Target, a DUF4198 domain-containing protein from Blastopirellula: MSRSMNYGGRWIATSVLLVALLGCGRGNPLGLAPVSGRVTLDGQPLADATISFIPEQGRPSTATTDAEGRFELTTLNPGDGALPGDHKVTVMKYAAYDAEKPYAKLVSLVPAHYVELKTTPLTVTVPKSGDPNVEIALAKK

Starting nanobody, numbered sequentially along the chain: EVQLVESGGGVVQPGGSLRLSCVASRIGYILYAIAWYRQTPGNQRDWLATIFRDGTTYYADSVKGRFTVSRDNAKNTVYLQMNSLRPEDTALYYCRDLARDYWGQGTLVTVSS

Predicted complex (target, then binder):
């Protein structure tokens, strides 16, 4: 009885990956580079935060962090990354919105200087090949 | 300095429609959560609707079904679509950045025949 299970390629030729690539139907006209990483606050994963990479020129890229603080940047299509080059990085996370108190401002769960483009100390240089392991470490002070 | 700018106000007849826009004056300023309010002379501002960057929306009961808040993140713009307008909708309309507590200067909506 046989090696029938190890046909090279049939399931691989799926194929799957082929389909995924074909399913996009798009090239990379902006020269976007894949970027993923993790955000922490005082060493703890920062979940449900909005991350923005703002280049000197061109489109920003954004993501929302998961329960482990991980993110994958999007510019045009999910996960397509960011423009290569230098970016300022902002991080936003707020306490739950209470629609019964519609006049209250949102309460920031990160230090305010990370929220604003003018004050953020965070910078990341995105290589043309991308970066799958960007670490964004916030501190309360 | 960042300013929020409302536009799209004007004079319409009862039953008419208007679409208001809210934009930030500065490129790279991310509109995270925008709320719409309105005010008549001598009264407090009334909350109407809130929209978050992820598209989540909230409405006051008084406008639910007639007003729709939406956003276009590529244009960094928030909209308030107002349908079936009534004379009591006449007011100065404001957008507010809930994250940073910035207010626009307002745009006037007048509903009269």
């Amino acid at each position: 009885m046989s090696r029938s299970m190890n046909y090279g390629g049939r399931w691989i030729a799926t194929s799957v990956l082929l389909v995924a690539l074909l399913g996009c139907g798009r090239g990379n006209p902006l020269g976007l580079a894949p970027v993923s990483g993790r955000v922490t606050l005082d060493g703890q994963p920062l979940a449900d935060a909005t991350i923005s990479f703002i280049p000197e020129q061109g489109r920003p890229s954004t993501a929302t962090t998961d329960a482990e603080g991980r993110f994958e940047l999007t510019t045009l299509n999910p996960g397509d990354g960011a423009l290569p080059g230098d970016h300022k990085v902002t991080v936003m996370k707020y306490a739950a919105y209470d629609a019964e108190k519609p006049y209250a401002k949102l309460v920031s769960l990160v230090p305010a200087h990370y929220v604003e483009l003018k004050t953020t100390p965070l910078t990341v240089t995105v290589p043309k090949s991308g970066d799958p392991n960007v670490e964004i470490a916030l501190a309360k002070k | 300095e960042v300013q929020l700018v409302e536009s799209g106000g004007g004079v319409v007849q009862p039953g008419g429609s208007l679409r208001l826009s809210c934009v930030a004056s500065r490129i790279g300023y991310i509109l995270y959560a925008i709320a719409w309010y309105r005010q008549t002379p001598g009264n407090q501002r009334d909350w109407l609707a809130t929209i978050f960057r992820d598209g989540t929306t909230y409405y006051a009961d008084s406008v639910k079904g007639r007003f729709t808040v939406s956003r276009d993140n590529a244009k960094n713009t928030v909209y308030l679509q107002m349908n079936s307008l009534r004379p009591e909708d006449t007011a100065l309309y404001y957008c507010r950045d809930l994250a940073r507590d910035y207010w626009g200067q307002g745009t006037l909506v007048t509903v009269s025949s």

All structures and outcomes came from computational prediction, and nothing was measured in a laboratory.

## Variant 1

With Y58->P + D101->H, predicted binding fell sharply. In CDR2, proline lost the tyrosine's packing against target Y97 and A99. In CDR3, residue 101 left target K105 for T50 and T64 as the nanobody adopted a different pose. The starting design remained the current lead.

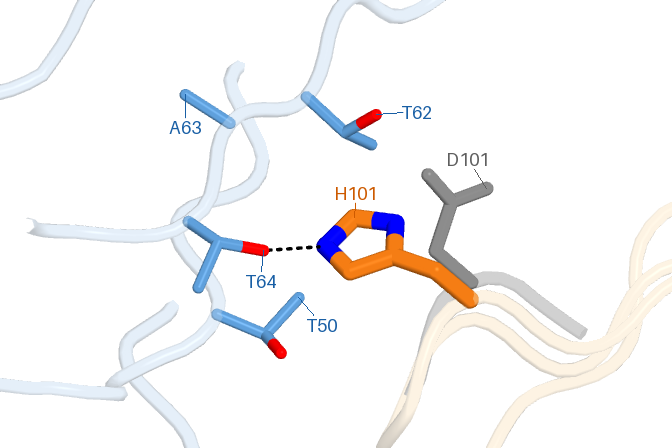
D101->H near target T50 and T64, with the old binder overlaid on the new pose (old side chain gray, new orange, target residues blue). Here and below, any dashes link polar atoms that lie close in one sampled model; the description keeps to bonds found in a majority of the models.

## Variant 2

Once R26->N + R100->W was introduced, the modelled interaction was essentially preserved. Neither residue at CDR1 position 26 made steady contact. Tryptophan gave up the arginine's salt bridge to target E116 but packed against V115 and E116, perhaps compensating. The pair was not retained.

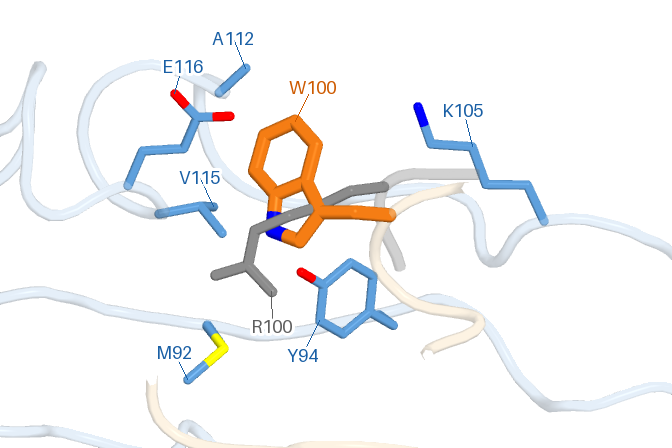
R100->W near target V115 and E116.

## Variant 3

The prediction for Y32->F + A99->T was, in a word, better. Phenylalanine in CDR1 kept contact with target M92, Y94 and L106 and added T50, while threonine in CDR3 reached M92 as well as Y94. Closer packing on this largely hydrophobic patch may have helped. This became the current lead.

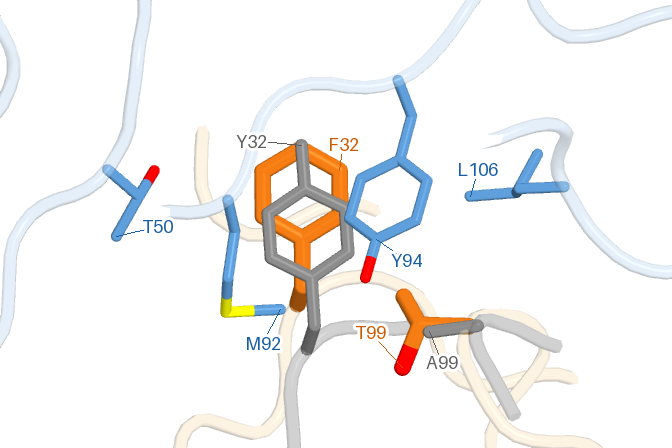
Y32->F + A99->T near target T50, M92, Y94 and L106.

## Variant 4

With F52->Y + T56->N in CDR2, predicted binding rose. Y52 stayed against target Y97 but left L106. Asparagine, replacing a threonine without steady contacts, hydrogen-bonded to target Y97, as did binder D54. Binder T50 gained a hydrogen bond to the backbone of target P102, apparently helping offset lost framework contacts at Y37 and R45. Both substitutions were carried forward.

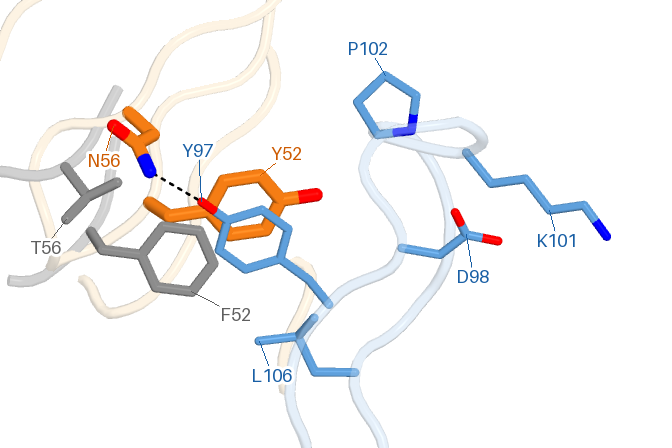
F52->Y + T56->N near target Y97, P102 and L106.

## Variant 5

After F32->W + N56->W, the modelled interaction was severely undermined. The pose shifted: W32 lost target Y94 and L106, W56 moved onto target G58 and P60, and positions 54 and 56 lost their hydrogen bonds to target Y97. One or both bulky rings may not have fitted. The pair was discarded.

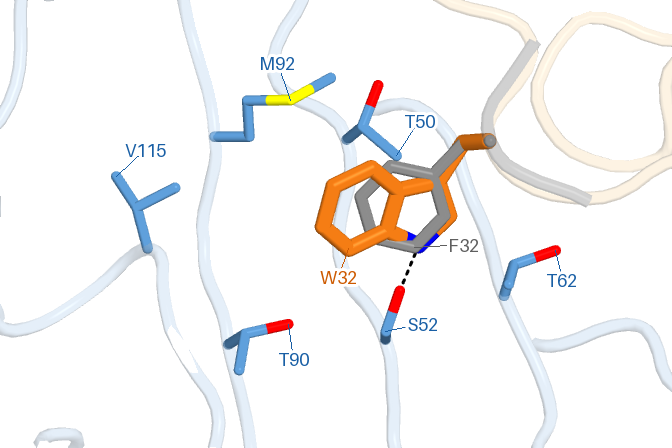
F32->W near target T50 and M92, with the old binder overlaid on the new pose.

## Variant 6

G28->R + L98->W was predicted to be far worse, and no reliable pose emerged. G28 in CDR1 had only grazed target P60, whereas L98 in CDR3 had formed a backbone hydrogen bond with target L106. Added bulk at either position could have been responsible. The current lead stood.

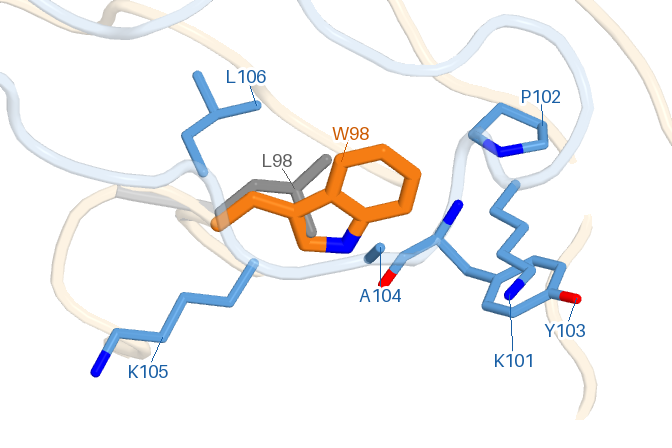
L98->W, overlaid on the earlier pose, near target K105 and L106.

## Variant 7

With F32->Y + Y58->F, predicted binding stayed put. Y32 kept target Y94 and L106 but lost M92, and F58 retained the packing against target Y97, A99 and P102. The ring at 58 therefore seemed to matter more than its hydroxyl. Neither substitution was kept.

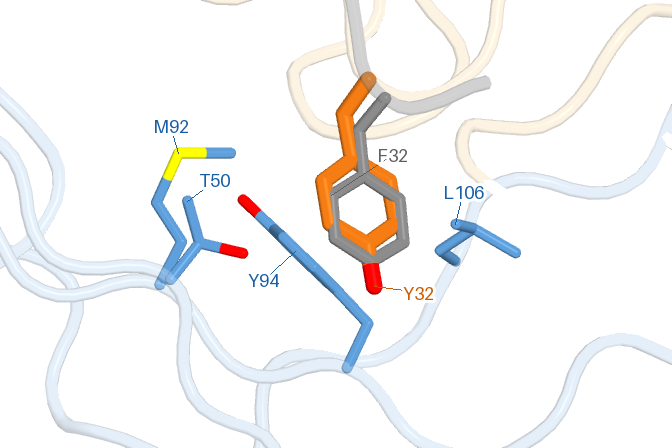
F32->Y near target M92, Y94 and L106.

## Variant 8

Once Y58->N + L98->D was made, the predicted interaction weakened greatly. Asparagine removed the ring that had lain against target Y97, A99 and P102, and aspartate placed a negative charge beside target L106. The model found no convincing pose, leaving the cause uncertain, and the pair was dropped.

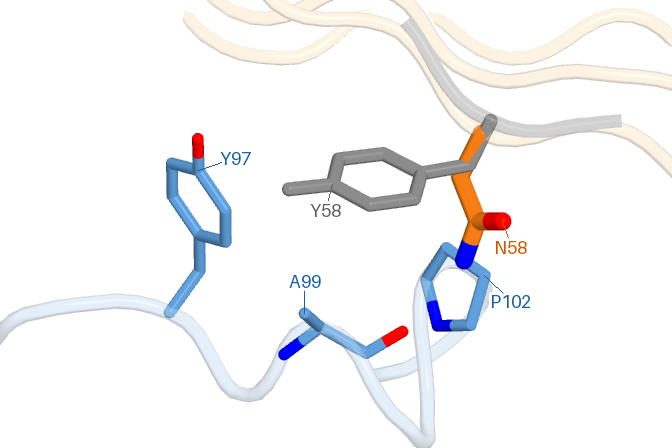
Y58->N, overlaid on the earlier pose, near target Y97, A99 and P102.

## Variant 9

In a word, the prediction for D54->G + T99->A was neutral. Glycine lost the aspartate's packing and hydrogen bond with target Y97, but binder Y58 formed a hydrogen bond there, possibly in its place. Alanine touched target Y94 as threonine had. The current lead was unchanged.

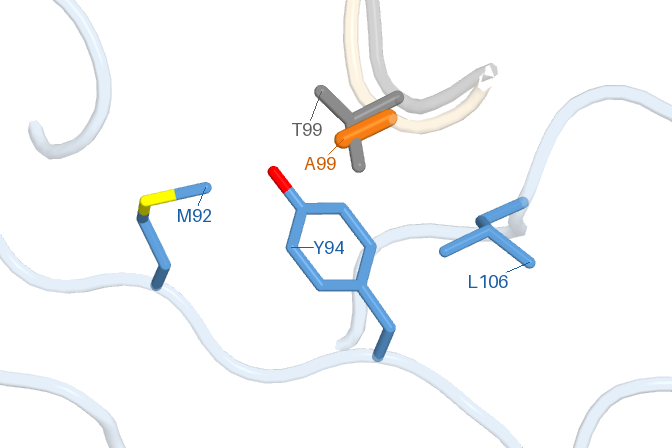
T99->A near target M92, Y94 and L106.

## Variant 10

With I27->L + D54->N, predicted binding dropped steeply. CDR1 residue 27 loosened from target P60, binder residues 54 and 56 lost their hydrogen bonds to target Y97, and the pose shifted. Because glycine had been tolerated at 54, losing the aspartate was an incomplete explanation, and altered branching at 27 may have contributed. The variant was set aside.

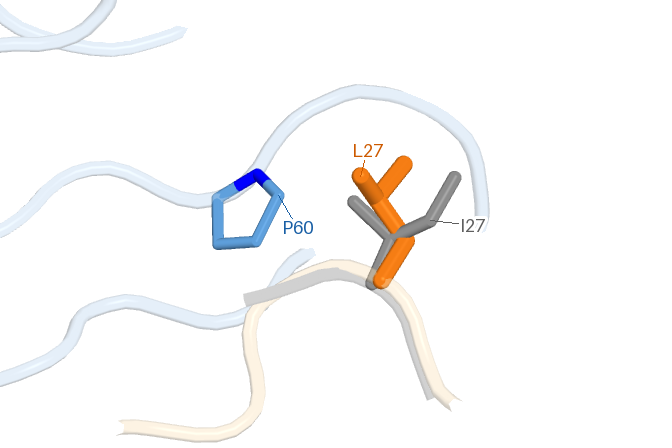
I27->L near target P60.

## Variant 11

After Y58->F + L98->R, the modelled interaction was about as strong as in the current lead. F58 again preserved the ring's packing. R98 kept the backbone bond to target L106, lay against K105 and took over binder R96's hydrogen bond to the backbone of target Y103. Position 98 thus accommodated a long, flexible side chain, although the pair was not adopted.

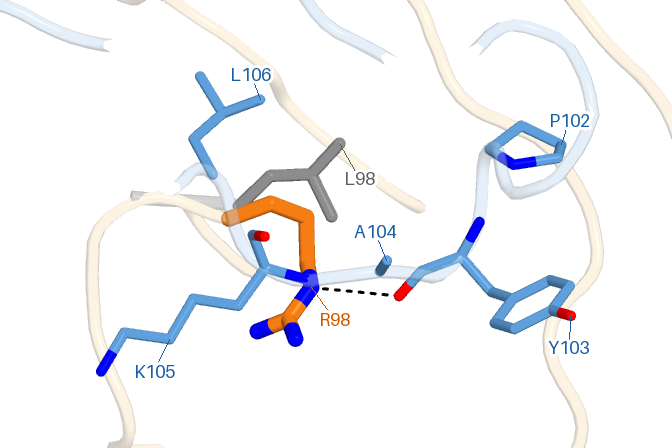
L98->R near target Y103, K105 and L106.

## Variant 12

D54->Y + Y102->E was predicted to be neutral. Y54 left target Y97 and only brushed D48 and T64, while CDR3 residue 102 lost its hydrogen bond to target E116. New contacts from binder N56 and Y58 to target Y97 may have compensated. Neither substitution was retained.

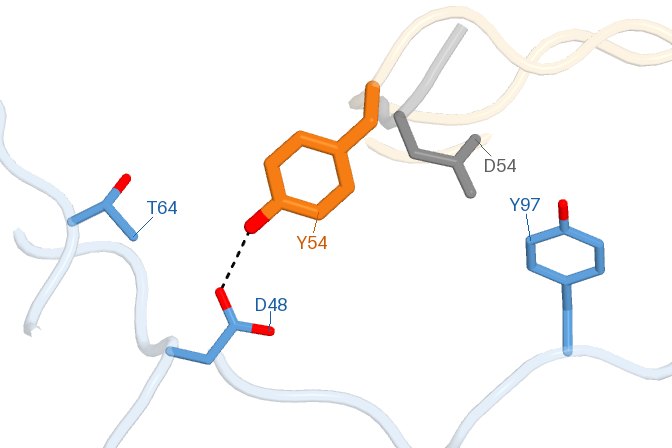
D54->Y near target D48, T64 and Y97.

## Variant 13

With T50->E + Y58->E, predicted binding went down markedly, and no dependable pose was obtained. Both CDR2 residues had packed against target P102, with binder T50 also hydrogen-bonding to its backbone. Two carboxylates were probably poorly suited to this rather nonpolar surface. The pair was rejected.

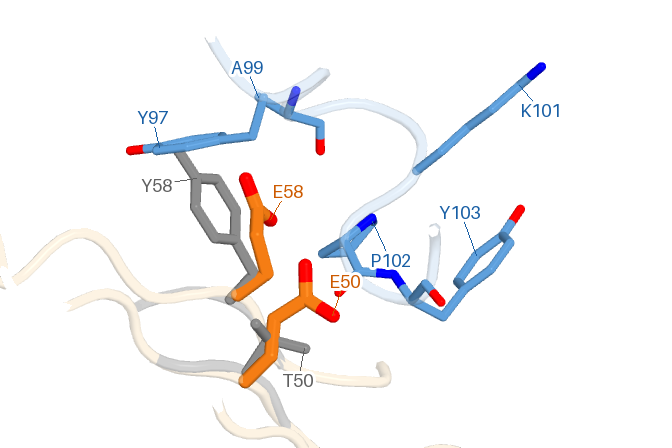
T50->E + Y58->E, overlaid on the earlier pose, near target Y97, A99 and P102.

## Variant 14

Once T99->A + R100->M was made, the predicted interaction was strengthened. Alanine kept contact with target Y94, and methionine exchanged the salt bridge to target E116 for packing against both V115 and E116. A flexible, nonpolar side chain may suit this site, though its effect was not isolated. This became the current lead.

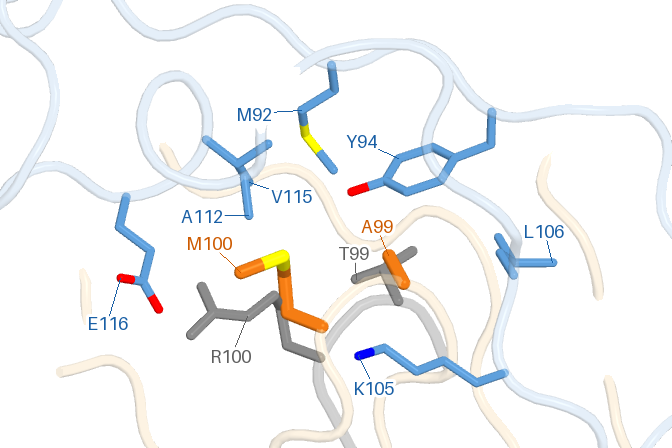
T99->A + R100->M near target Y94, V115 and E116.

## Variant 15

The prediction for I27->V + M100->F was far worse. The pose changed, taking residue 27 away from target P60 and moving residue 100 from target V115 and E116 to Y94. Since the larger tryptophan had been tolerated at 100, shortening I27 was a plausible but unproven cause. The pair was discarded.

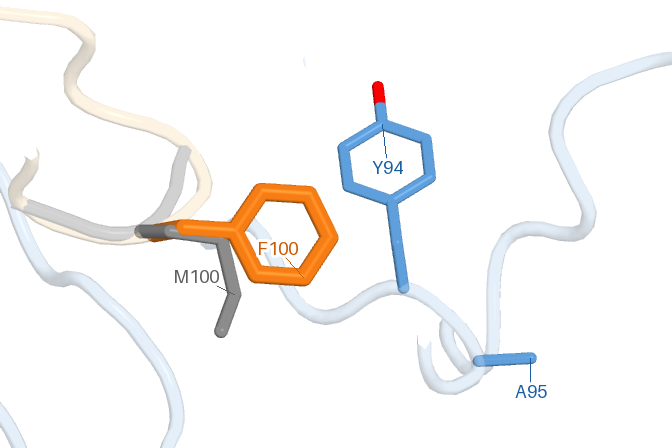
M100->F near target Y94 and A95, with the old binder overlaid on the new pose.

## Final design and target preferences

Variant 14 was the best overall, with a confidently modelled interface and much better predicted binding than the start. It carried Y32->F + F52->Y + T56->N + R100->M, with position 99 back at alanine.

Final sequence: EVQLVESGGGVVQPGGSLRLSCVASRIGYILFAIAWYRQTPGNQRDWLATIYRDGNTYYADSVKGRFTVSRDNAKNTVYLQMNSLRPEDTALYYCRDLAMDYWGQGTLVTVSS

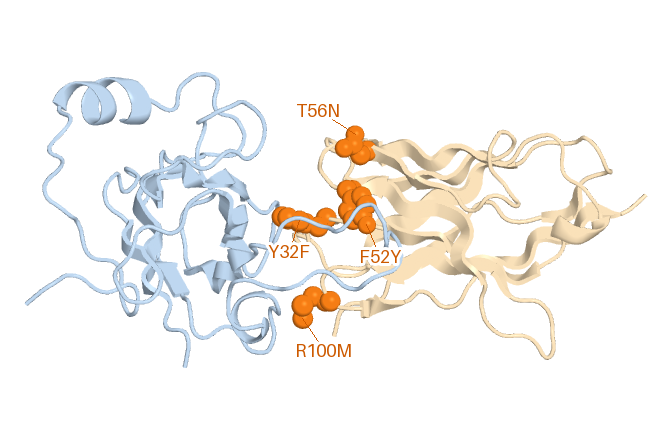
The final complex, with the target pale blue, the binder pale orange and side chains that differ from the start as orange spheres.

The predictions favored phenylalanine or tyrosine at binder position 32, facing the target patch of M92, Y94 and L106, with a small residue at 99. Around target Y97 and P102, they favored threonine at 50, tyrosine at 52, asparagine at 56 and an aromatic ring at 58, while 54 was more permissive. Leucine or arginine at 98 maintained the backbone bond to target L106. Methionine at 100 suited target V115 and E116, where a salt bridge appeared dispensable.

The predictions argued against replacing I27, removing the ring at 58, introducing tryptophan at 32, 56 or 98, or placing acidic residues at 50, 58 or 98. Because all substitutions were made in pairs, these preferences remained inferences.